# A minibinder against an N-acetyltransferase domain

## The site

The target, an N-acetyltransferase domain-containing protein from Hyphomicrobiales, poses a problem of mixed chemistry. The site combines an alanine-rich helix, aromatic and aliphatic side chains, exposed backbone and scattered charges. A binder must cover the nonpolar surface while compensating any polar groups it takes away from water.

Target sequence: MIASSPRLIFEAMETRHAPHFYALNNDPQVMQYFPSTLDHAATDAFIARVMAHRAAHGFGLETVFLADTGAFAGFICLLTADFAAPFTPAVEIGWRLMPQVWGRGLAPEGARAALAFGFGELGLEEIVSFTAKSNIASIRVMQKIGMHHRPEDDFDHPALAAGDRLRRHVLYRMRAADFENFSHINET

Starting binder, 67 residues: MSRESLTPEERKRLRREHPELYEELMRFTPFSPRELKEDMTAEEILEEAKRVVTDIKAKLRKNGFDV

The predicted pose of the binder on its target:
């Protein structure tokens, strides 16, 4: 489990969280960099896939609440990715937050907690993040948490058709050694 | 619960000593990237996952991992 951050509480996602994910995944602003929003059946399938991932790997997607109010904030995740690309299989870090909490530095805060868990408790050697090249907000989060980008790592997502506006992706990486160096610069 | 996670040393050992099994574990993803829509119901997804997870964990146990 990801350790609590100053403003965020993490819970392993489970079926009782479904109403929160119905709202999150049906919001067009939230889902603008995915092919579509999700209805209830698609969200139920998403929850089942998250539960399957945790059953197999012992980690996955964590439901996020604000520590001060208990309000649902979204999710932070570490998930395996195995589509056809030179860097897969890989563990990706991802986030999806409610619009009500955007602009407060909560995605970087939660993502740093997830990186600490992945490199520490799980002993992962590398964590990646990728998104549509147009998703500037998520790219800024990747930069703020110390992940690195090389232009030669840009790729076309194989699940998206040629010419799709979302097809071109950037890839950010962080190795365990990079995370240790990043943390030591800010501490003794 | 989190006892089902490999320790850092176990993950390193698995990667070093059983690279094909490590690859099999890492390639298991119940997600279709960018495609969150599927023919399968939630119930069907969970049933398929049980079969795959049981098989992977049996292989890990045979190779000395406490899962």

All structures and outcomes here are computed, with the effect of each change inferred from a predicted interface rather than measured.

The binder's first helix lies by target residues 121 to 125. Its second helix leads into a central loop running between the target's helix and the segment around Thr80, and its third helix lies along the target's alanines. Each variant is made from, and compared with, the baseline, meaning the best design so far. Changed residues are always the binder's.

## The helices and the N-terminus

The first variant changes Ser5 to Lys and Leu25 to Ala. Ser5 only grazes target His57, Gly58 and Leu122, while Leu25 rests against His57. Predicted binding is much weaker. Lys5 forms a salt bridge with target Glu121, but Ala25 hardly reaches His57, and the new ion pair may be poor compensation for that nonpolar contact.

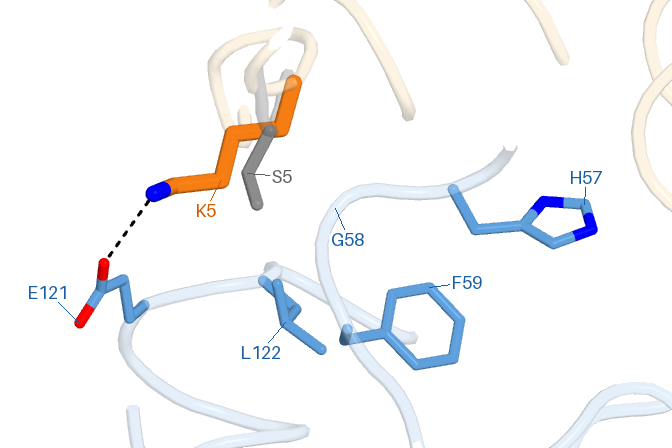
Ser5 to Lys near target His57, Gly58 and Glu121, with the old side chain gray, the new one orange and target residues blue. In every panel, a dashed line is a polar contact in that particular model; the text goes by what most predictions agree on, which may be fewer bonds.

Glu4, which brushes target Ala55, His57 and Gly58, is next changed to Gln. Predicted affinity is essentially unchanged, and the baseline stays. Gln4 has no persistent partner, suggesting that this peripheral charge matters little.

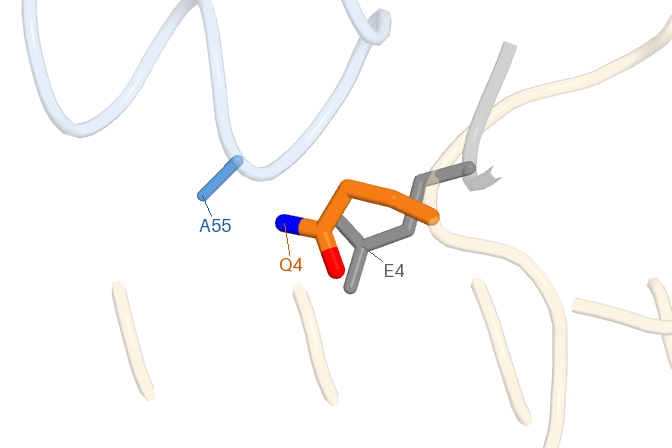
Glu4 to Gln beside target Ala55.

Another variant pairs Arg27 to Phe with Ala49 to Glu. Arg27 lies against target Pro89 and forms a salt bridge with Asp82, while Ala49 touches target Ala52. The pair is computed to be unfavorable. Phe27 keeps both neighbors but cannot balance the charge of Asp82, a plausible cost. Glu49 reaches target Arg49 without forming a salt bridge.

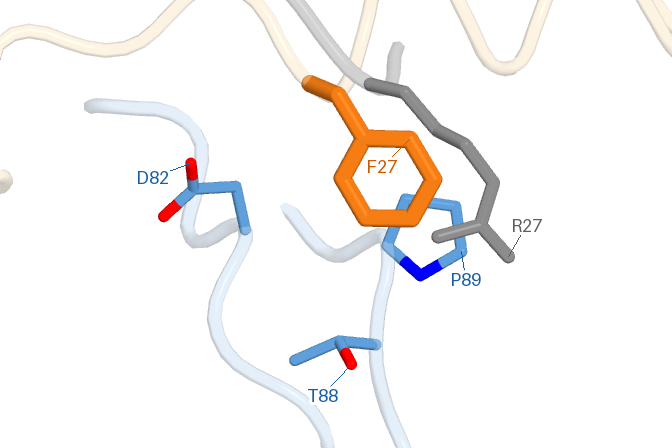
Arg27 to Phe beside target Asp82, Thr88 and Pro89.

Glu4 to Asp, Glu38 to Leu and Ile45 to Leu come together. Both glutamates are marginal, Glu38 just reaching target Arg49, whereas Ile45 covers target Ala45, Ala48 and Arg49. This variant ranks lower. Asp4 makes a backbone hydrogen bond with target Gly58, Leu38 has no stable partner, and Leu45 retains only Arg49. Binder Leu46 also loses target Ala48, so a looser fit of the third helix may be responsible.

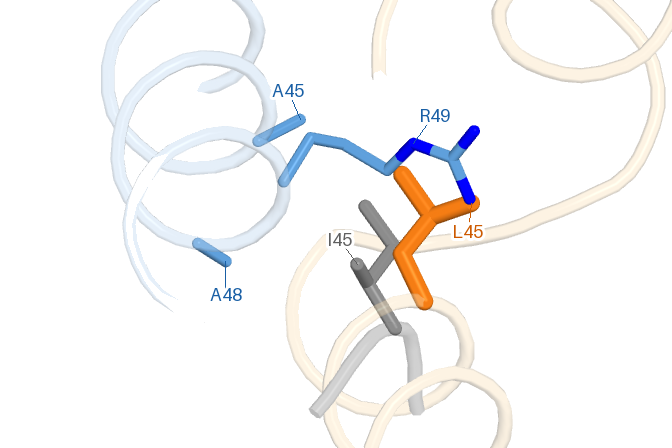
Ile45 to Leu beside target Ala45, Ala48 and Arg49.

## The central loop and its flanks

Pro30 to Ala alters a residue that touches target Arg49, Ala52 and His53 and hydrogen-bonds to Arg49 through its backbone. Predicted affinity is higher, and this becomes the baseline. Ala30 keeps only the Arg49 interactions, but binder Leu25 gains a backbone hydrogen bond to target His57, and Met26 reaches target Thr80 and Ala90. Removing the proline ring may let the loop and the preceding helix settle more comfortably.

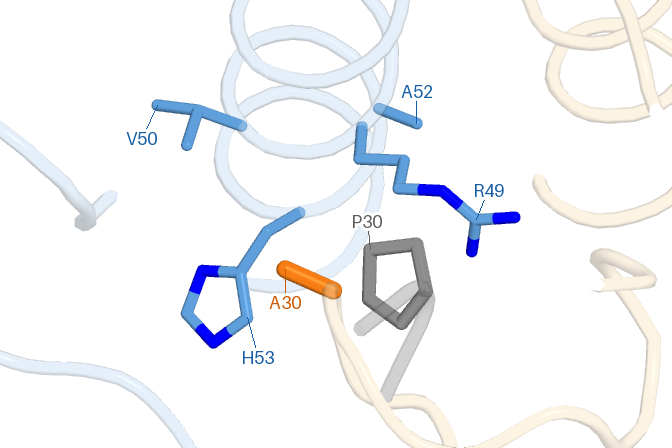
Pro30 to Ala among target Arg49, Val50, Ala52 and His53.

Met26 to Glu is then combined with Thr29 to Gly. Met26 lies among target Thr80, Pro89, Ala90 and Val91, and Thr29 against Thr80, Ala81 and Asp82. The variant ranks far lower, and no reliable binding arrangement emerges. A carboxylate on a largely nonpolar patch and a more flexible loop could each contribute.

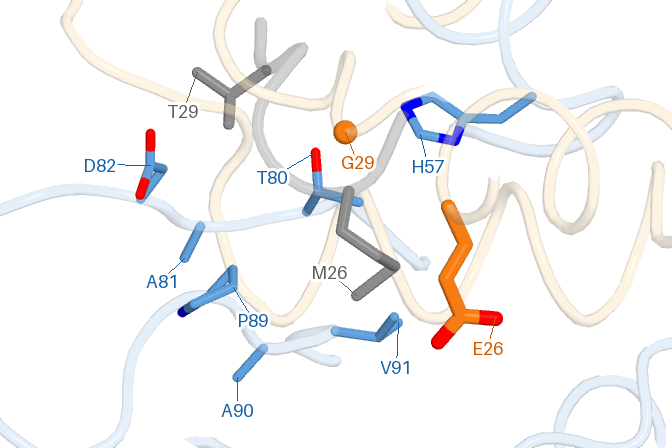
Met26 to Glu and Thr29 to Gly, laid onto the earlier pose, near target Thr80, Asp82, Pro89 and Val91.

The following variant changes Pro8 to Gln, Leu25 to Glu and Ile45 to Gly. Pro8 meets target Glu121 and Gly123, Leu25 meets His57, and Ile45 covers Ala45, Ala48 and Arg49. Predicted binding is far weaker, and the binder cannot be placed with confidence. All three helices give up nonpolar surface, so the cost cannot be assigned to one position.

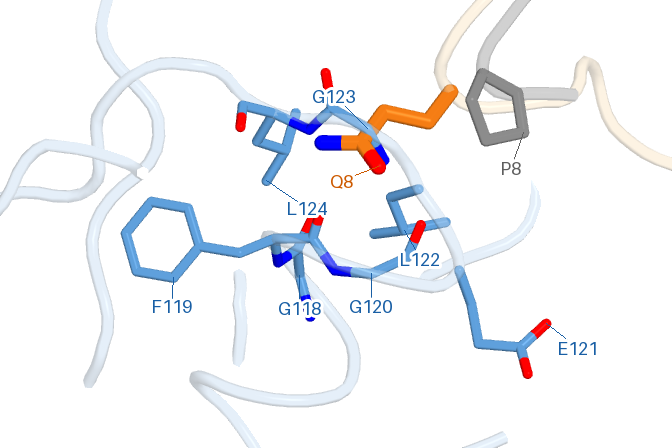
Pro8 to Gln, laid onto the earlier pose, near target Glu121, Leu122 and Gly123.

Arg15 to Lys accompanies Glu35 to Trp. Arg15 forms a salt bridge with target Glu125, and Glu35 has no regular partner. The combination is computed to be favorable, and both changes are carried forward. Lys15 preserves the bridge, while Trp35 makes no lasting contact. The binder repositions, with Arg27 now hydrogen-bonding to the backbone of target Thr88, but the contacts do not clearly explain the gain.

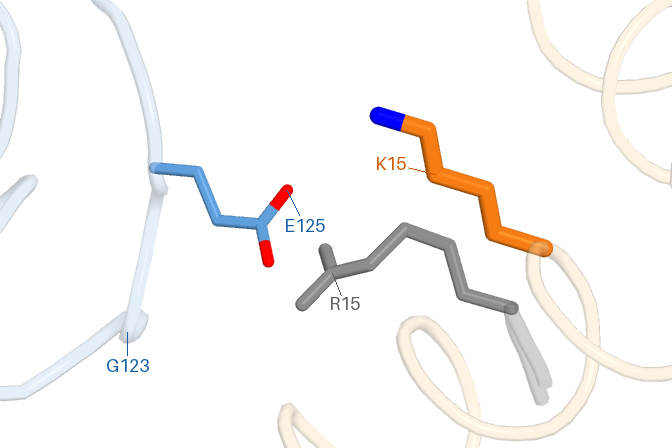
Arg15 to Lys near target Gly123 and Glu125.

## The pocket at binder position 31

Phe31 sits among target Phe46, Arg49, Val50 and Leu79, with backbone hydrogen bonds to Arg49 and Thr80. Phe31 to Leu is tested with Met26 to Lys and Ile45 to Val, at positions touching target Thr80 and Pro89 and the alanine-rich helix, respectively. Predicted affinity is much lower, with no dependable placement of the binder. Shrinking two hydrophobic side chains and charging a third probably weakens several anchors at once.

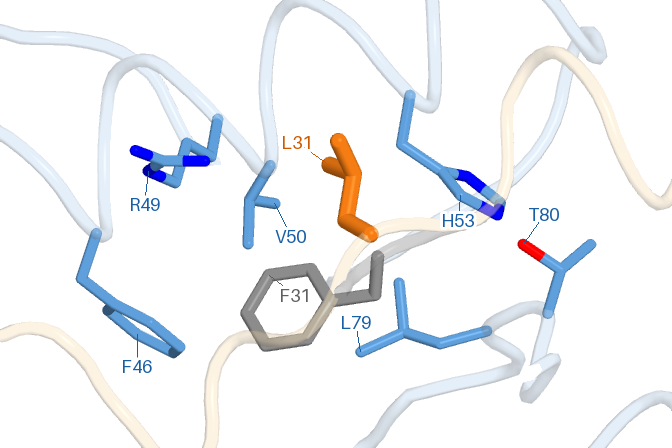
Phe31 to Leu among target Phe46, Arg49, Val50 and Leu79.

Phe31 to Tyr, alone, adds a hydroxyl to the ring in that same pocket. The change is computed to be strongly unfavorable. Tyr31 retains the same partners, so the contacts offer no explanation. One possibility is that the hydroxyl is shielded from water without gaining a hydrogen bond.

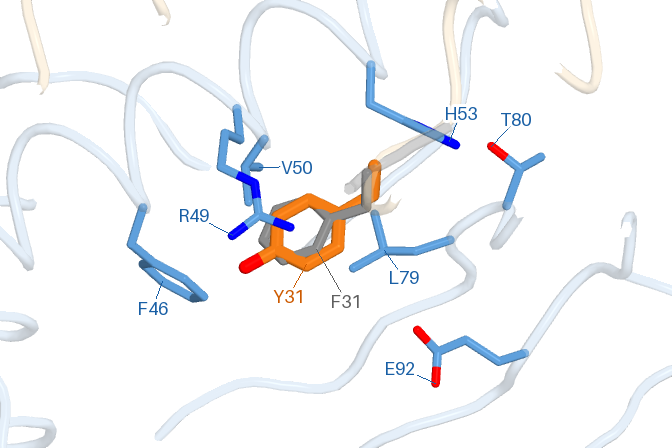
Phe31 to Tyr near target Phe46, Val50, Leu79 and Glu92.

Phe31 to Met comes with Arg11 to Phe and Leu36 to Asn. Arg11 skims target His57, Phe59 and Leu122, and Leu36 leans on Arg49. Predicted binding is weaker. In an altered pose, Phe11 lies against target Phe59, Leu122 and Leu124, but Met31 keeps only Arg49 and Asn36 loses its partner. The new contacts at the edge may not make up for a poorly filled pocket.

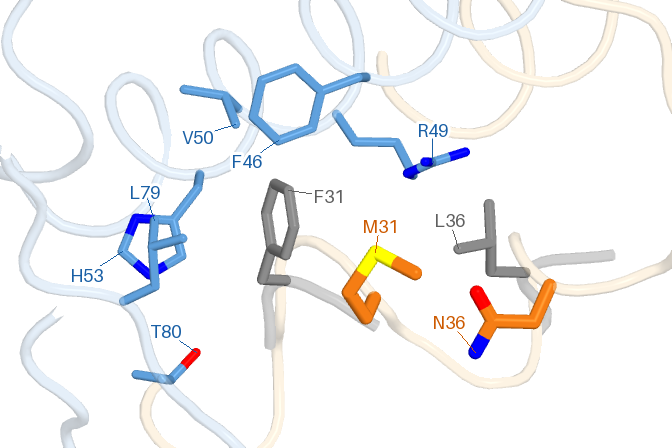
Phe31 to Met and Leu36 to Asn, with target Phe46, Arg49, Val50 and Leu79.

## Around the loop and along the helices

Ser5, now against target His57, changes to Asp, and Ala30, now against target Thr80, to Glu. The result ranks much lower. The binder moves, Asp5 only skims His57 and Gly58, Glu30 makes no consistent contact, and Phe31 loses its backbone hydrogen bond to target Arg49. A larger, charged residue may fit this turn of the loop poorly, though Asp5 could share the blame.

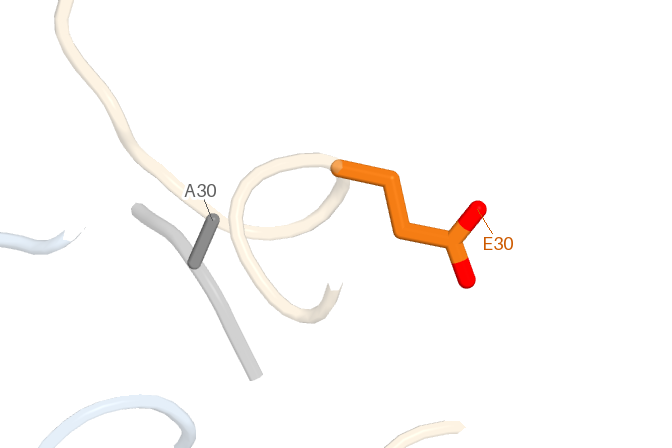
Ala30 to Glu, with the old binder laid onto the new pose and no target residue close enough to draw.

Ser5 to Gly, Glu23 to Ser and Met26 to Phe are made together. Ser5 touches target His57, Glu23 grazes Pro89, and Met26 contacts Thr80 and Pro89. Predicted affinity is far lower. Gly5 makes only glancing contacts and Ser23 none that persist, while Phe26 adds target Val91 and Arg27 loses its bond to target Thr88. A rigid ring may suit this patch less than methionine does, but the cause is unresolved.

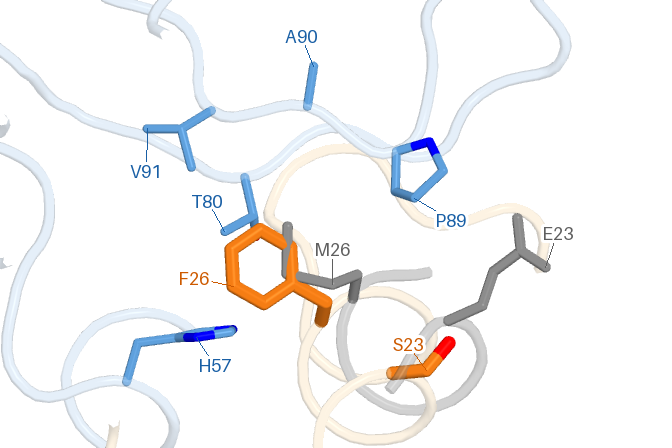
Met26 to Phe and Glu23 to Ser, near target Thr80, Pro89 and Val91.

Next come Pro8 to Ala, Thr29 to Ser and Leu36 to Val. Pro8 touches target Leu122, Thr29 contacts Ala56 and hydrogen-bonds to His57, and Leu36 rests on Arg49. Predicted binding is stronger, and all three enter the baseline. Ala8 and Ser29 touch the target only lightly, Val36 keeps Arg49, and binder Leu25 regains its contact and backbone hydrogen bond with target His57. Smaller side chains may allow better seating, though none can be credited individually.

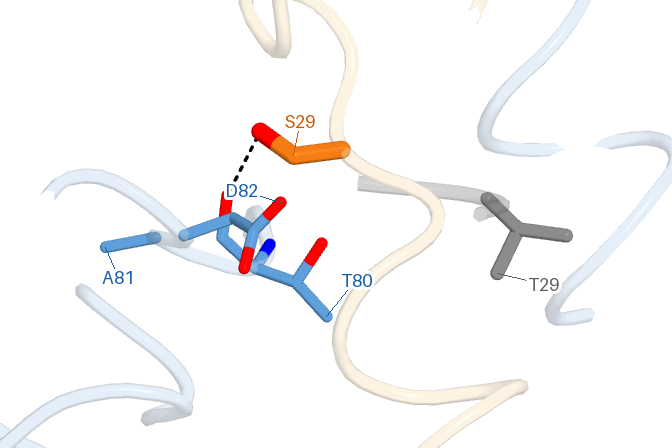
Thr29 to Ser near target Thr80, Ala81 and Asp82, with the old binder laid onto the new pose.

Ala8 to Gln is combined with Leu25 to Asn and Ala49 to Pro. Ala8 skirts target residues 120 to 123, Leu25 holds His57, and Ala49 meets Ala52. The set is computed to be highly unfavorable. Gln8 remains marginal, Asn25 scarcely reaches His57, and Met26 loses its backbone bond to target Thr80. Pro49 still touches Ala52 but may distort the third helix, adding to the likely cost of losing the leucine.

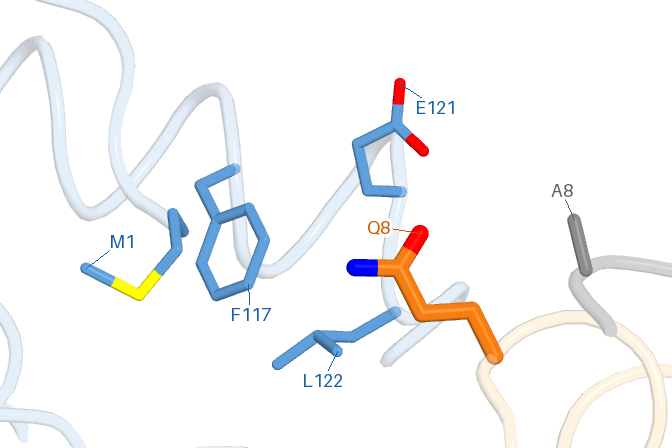
Ala8 to Gln near target Phe117, Glu121 and Leu122, with the old binder laid onto the new pose.

Ser29 to Met joins Ile45 to Val. Ser29 brushes target Thr80 and Asp82, and Ile45 spans Ala45, Ala48 and Arg49. This pair ranks far lower. Met29 finds only slight contact with target His53 and Thr80, and Val45 no longer reaches Ala45. Added bulk in the loop apparently brings little, while the helix loses coverage.

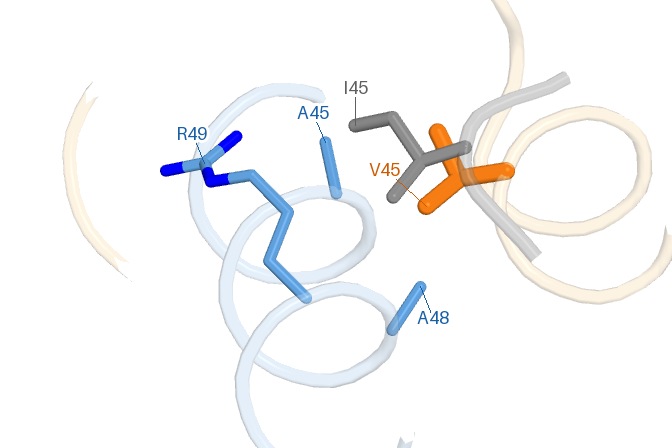
Ile45 to Val beside target Ala45, Ala48 and Arg49.

From those same contacts, Ser29 changes to Asn and Ile45 to Ala, while Ser32, which hydrogen-bonds to target Asp82, changes to Asp. Predicted affinity is much lower. The binder shifts, and Asn29 hydrogen-bonds to target Asp82 and the Thr80 backbone. However, Asp32 loses the serine's bond, Arg34 loses its salt bridge to Asp82, and Ala45 nearly leaves the target helix. Charge repulsion and lost nonpolar contact are both plausible causes.

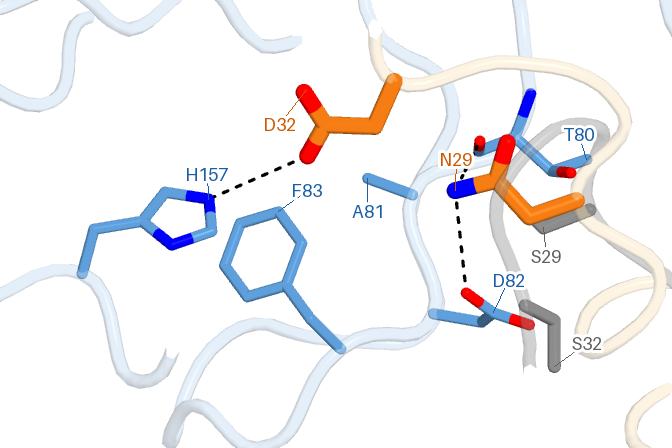
Ser29 to Asn and Ser32 to Asp near target Thr80, Asp82 and His157.

## What the target wants from a binder

The best design carries Pro8 to Ala, Arg15 to Lys, Thr29 to Ser, Pro30 to Ala, Glu35 to Trp and Leu36 to Val. It ranks far higher than the start, and its predicted interface is confident.

Final sequence: MSRESLTAEERKRLKREHPELYEELMRFSAFSPRWVKEDMTAEEILEEAKRVVTDIKAKLRKNGFDV

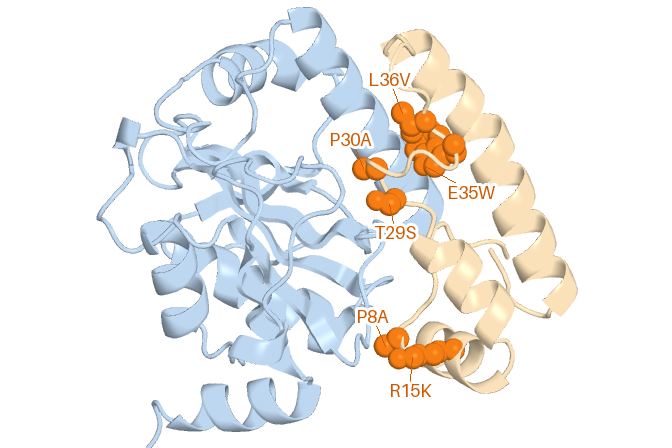
The final complex, with the target pale blue, the binder pale orange and side chains that differ from the start as orange spheres.

The predictions favor a set of closely fitted hydrophobic side chains: Phe31 by target Phe46 and Arg49, Leu25 on target His57, Met26 on the patch around target Pro89, and Ile45 on the target's alanine-rich helix. Every variant replacing one of these ranks lower, although only Phe31 is tested alone. Binder Phe28, never varied, contacts target Ala52 and Ala56 and makes backbone hydrogen bonds to His57 and Thr80.

Around these anchors, the predictions favor small residues in the loop, Ser29 and Ala30, and complementary polar groups: binder Arg27, Ser32 and Arg34 toward target Asp82, and a positive charge at position 15 toward target Glu125. They argue against a hydroxyl on the ring at position 31 and, less directly, against charge at 25 or 26, acids at 30 or 32, and shorter side chains at 45. A new salt bridge or hydrogen bond is not expected to improve binding when it comes at the expense of an anchor.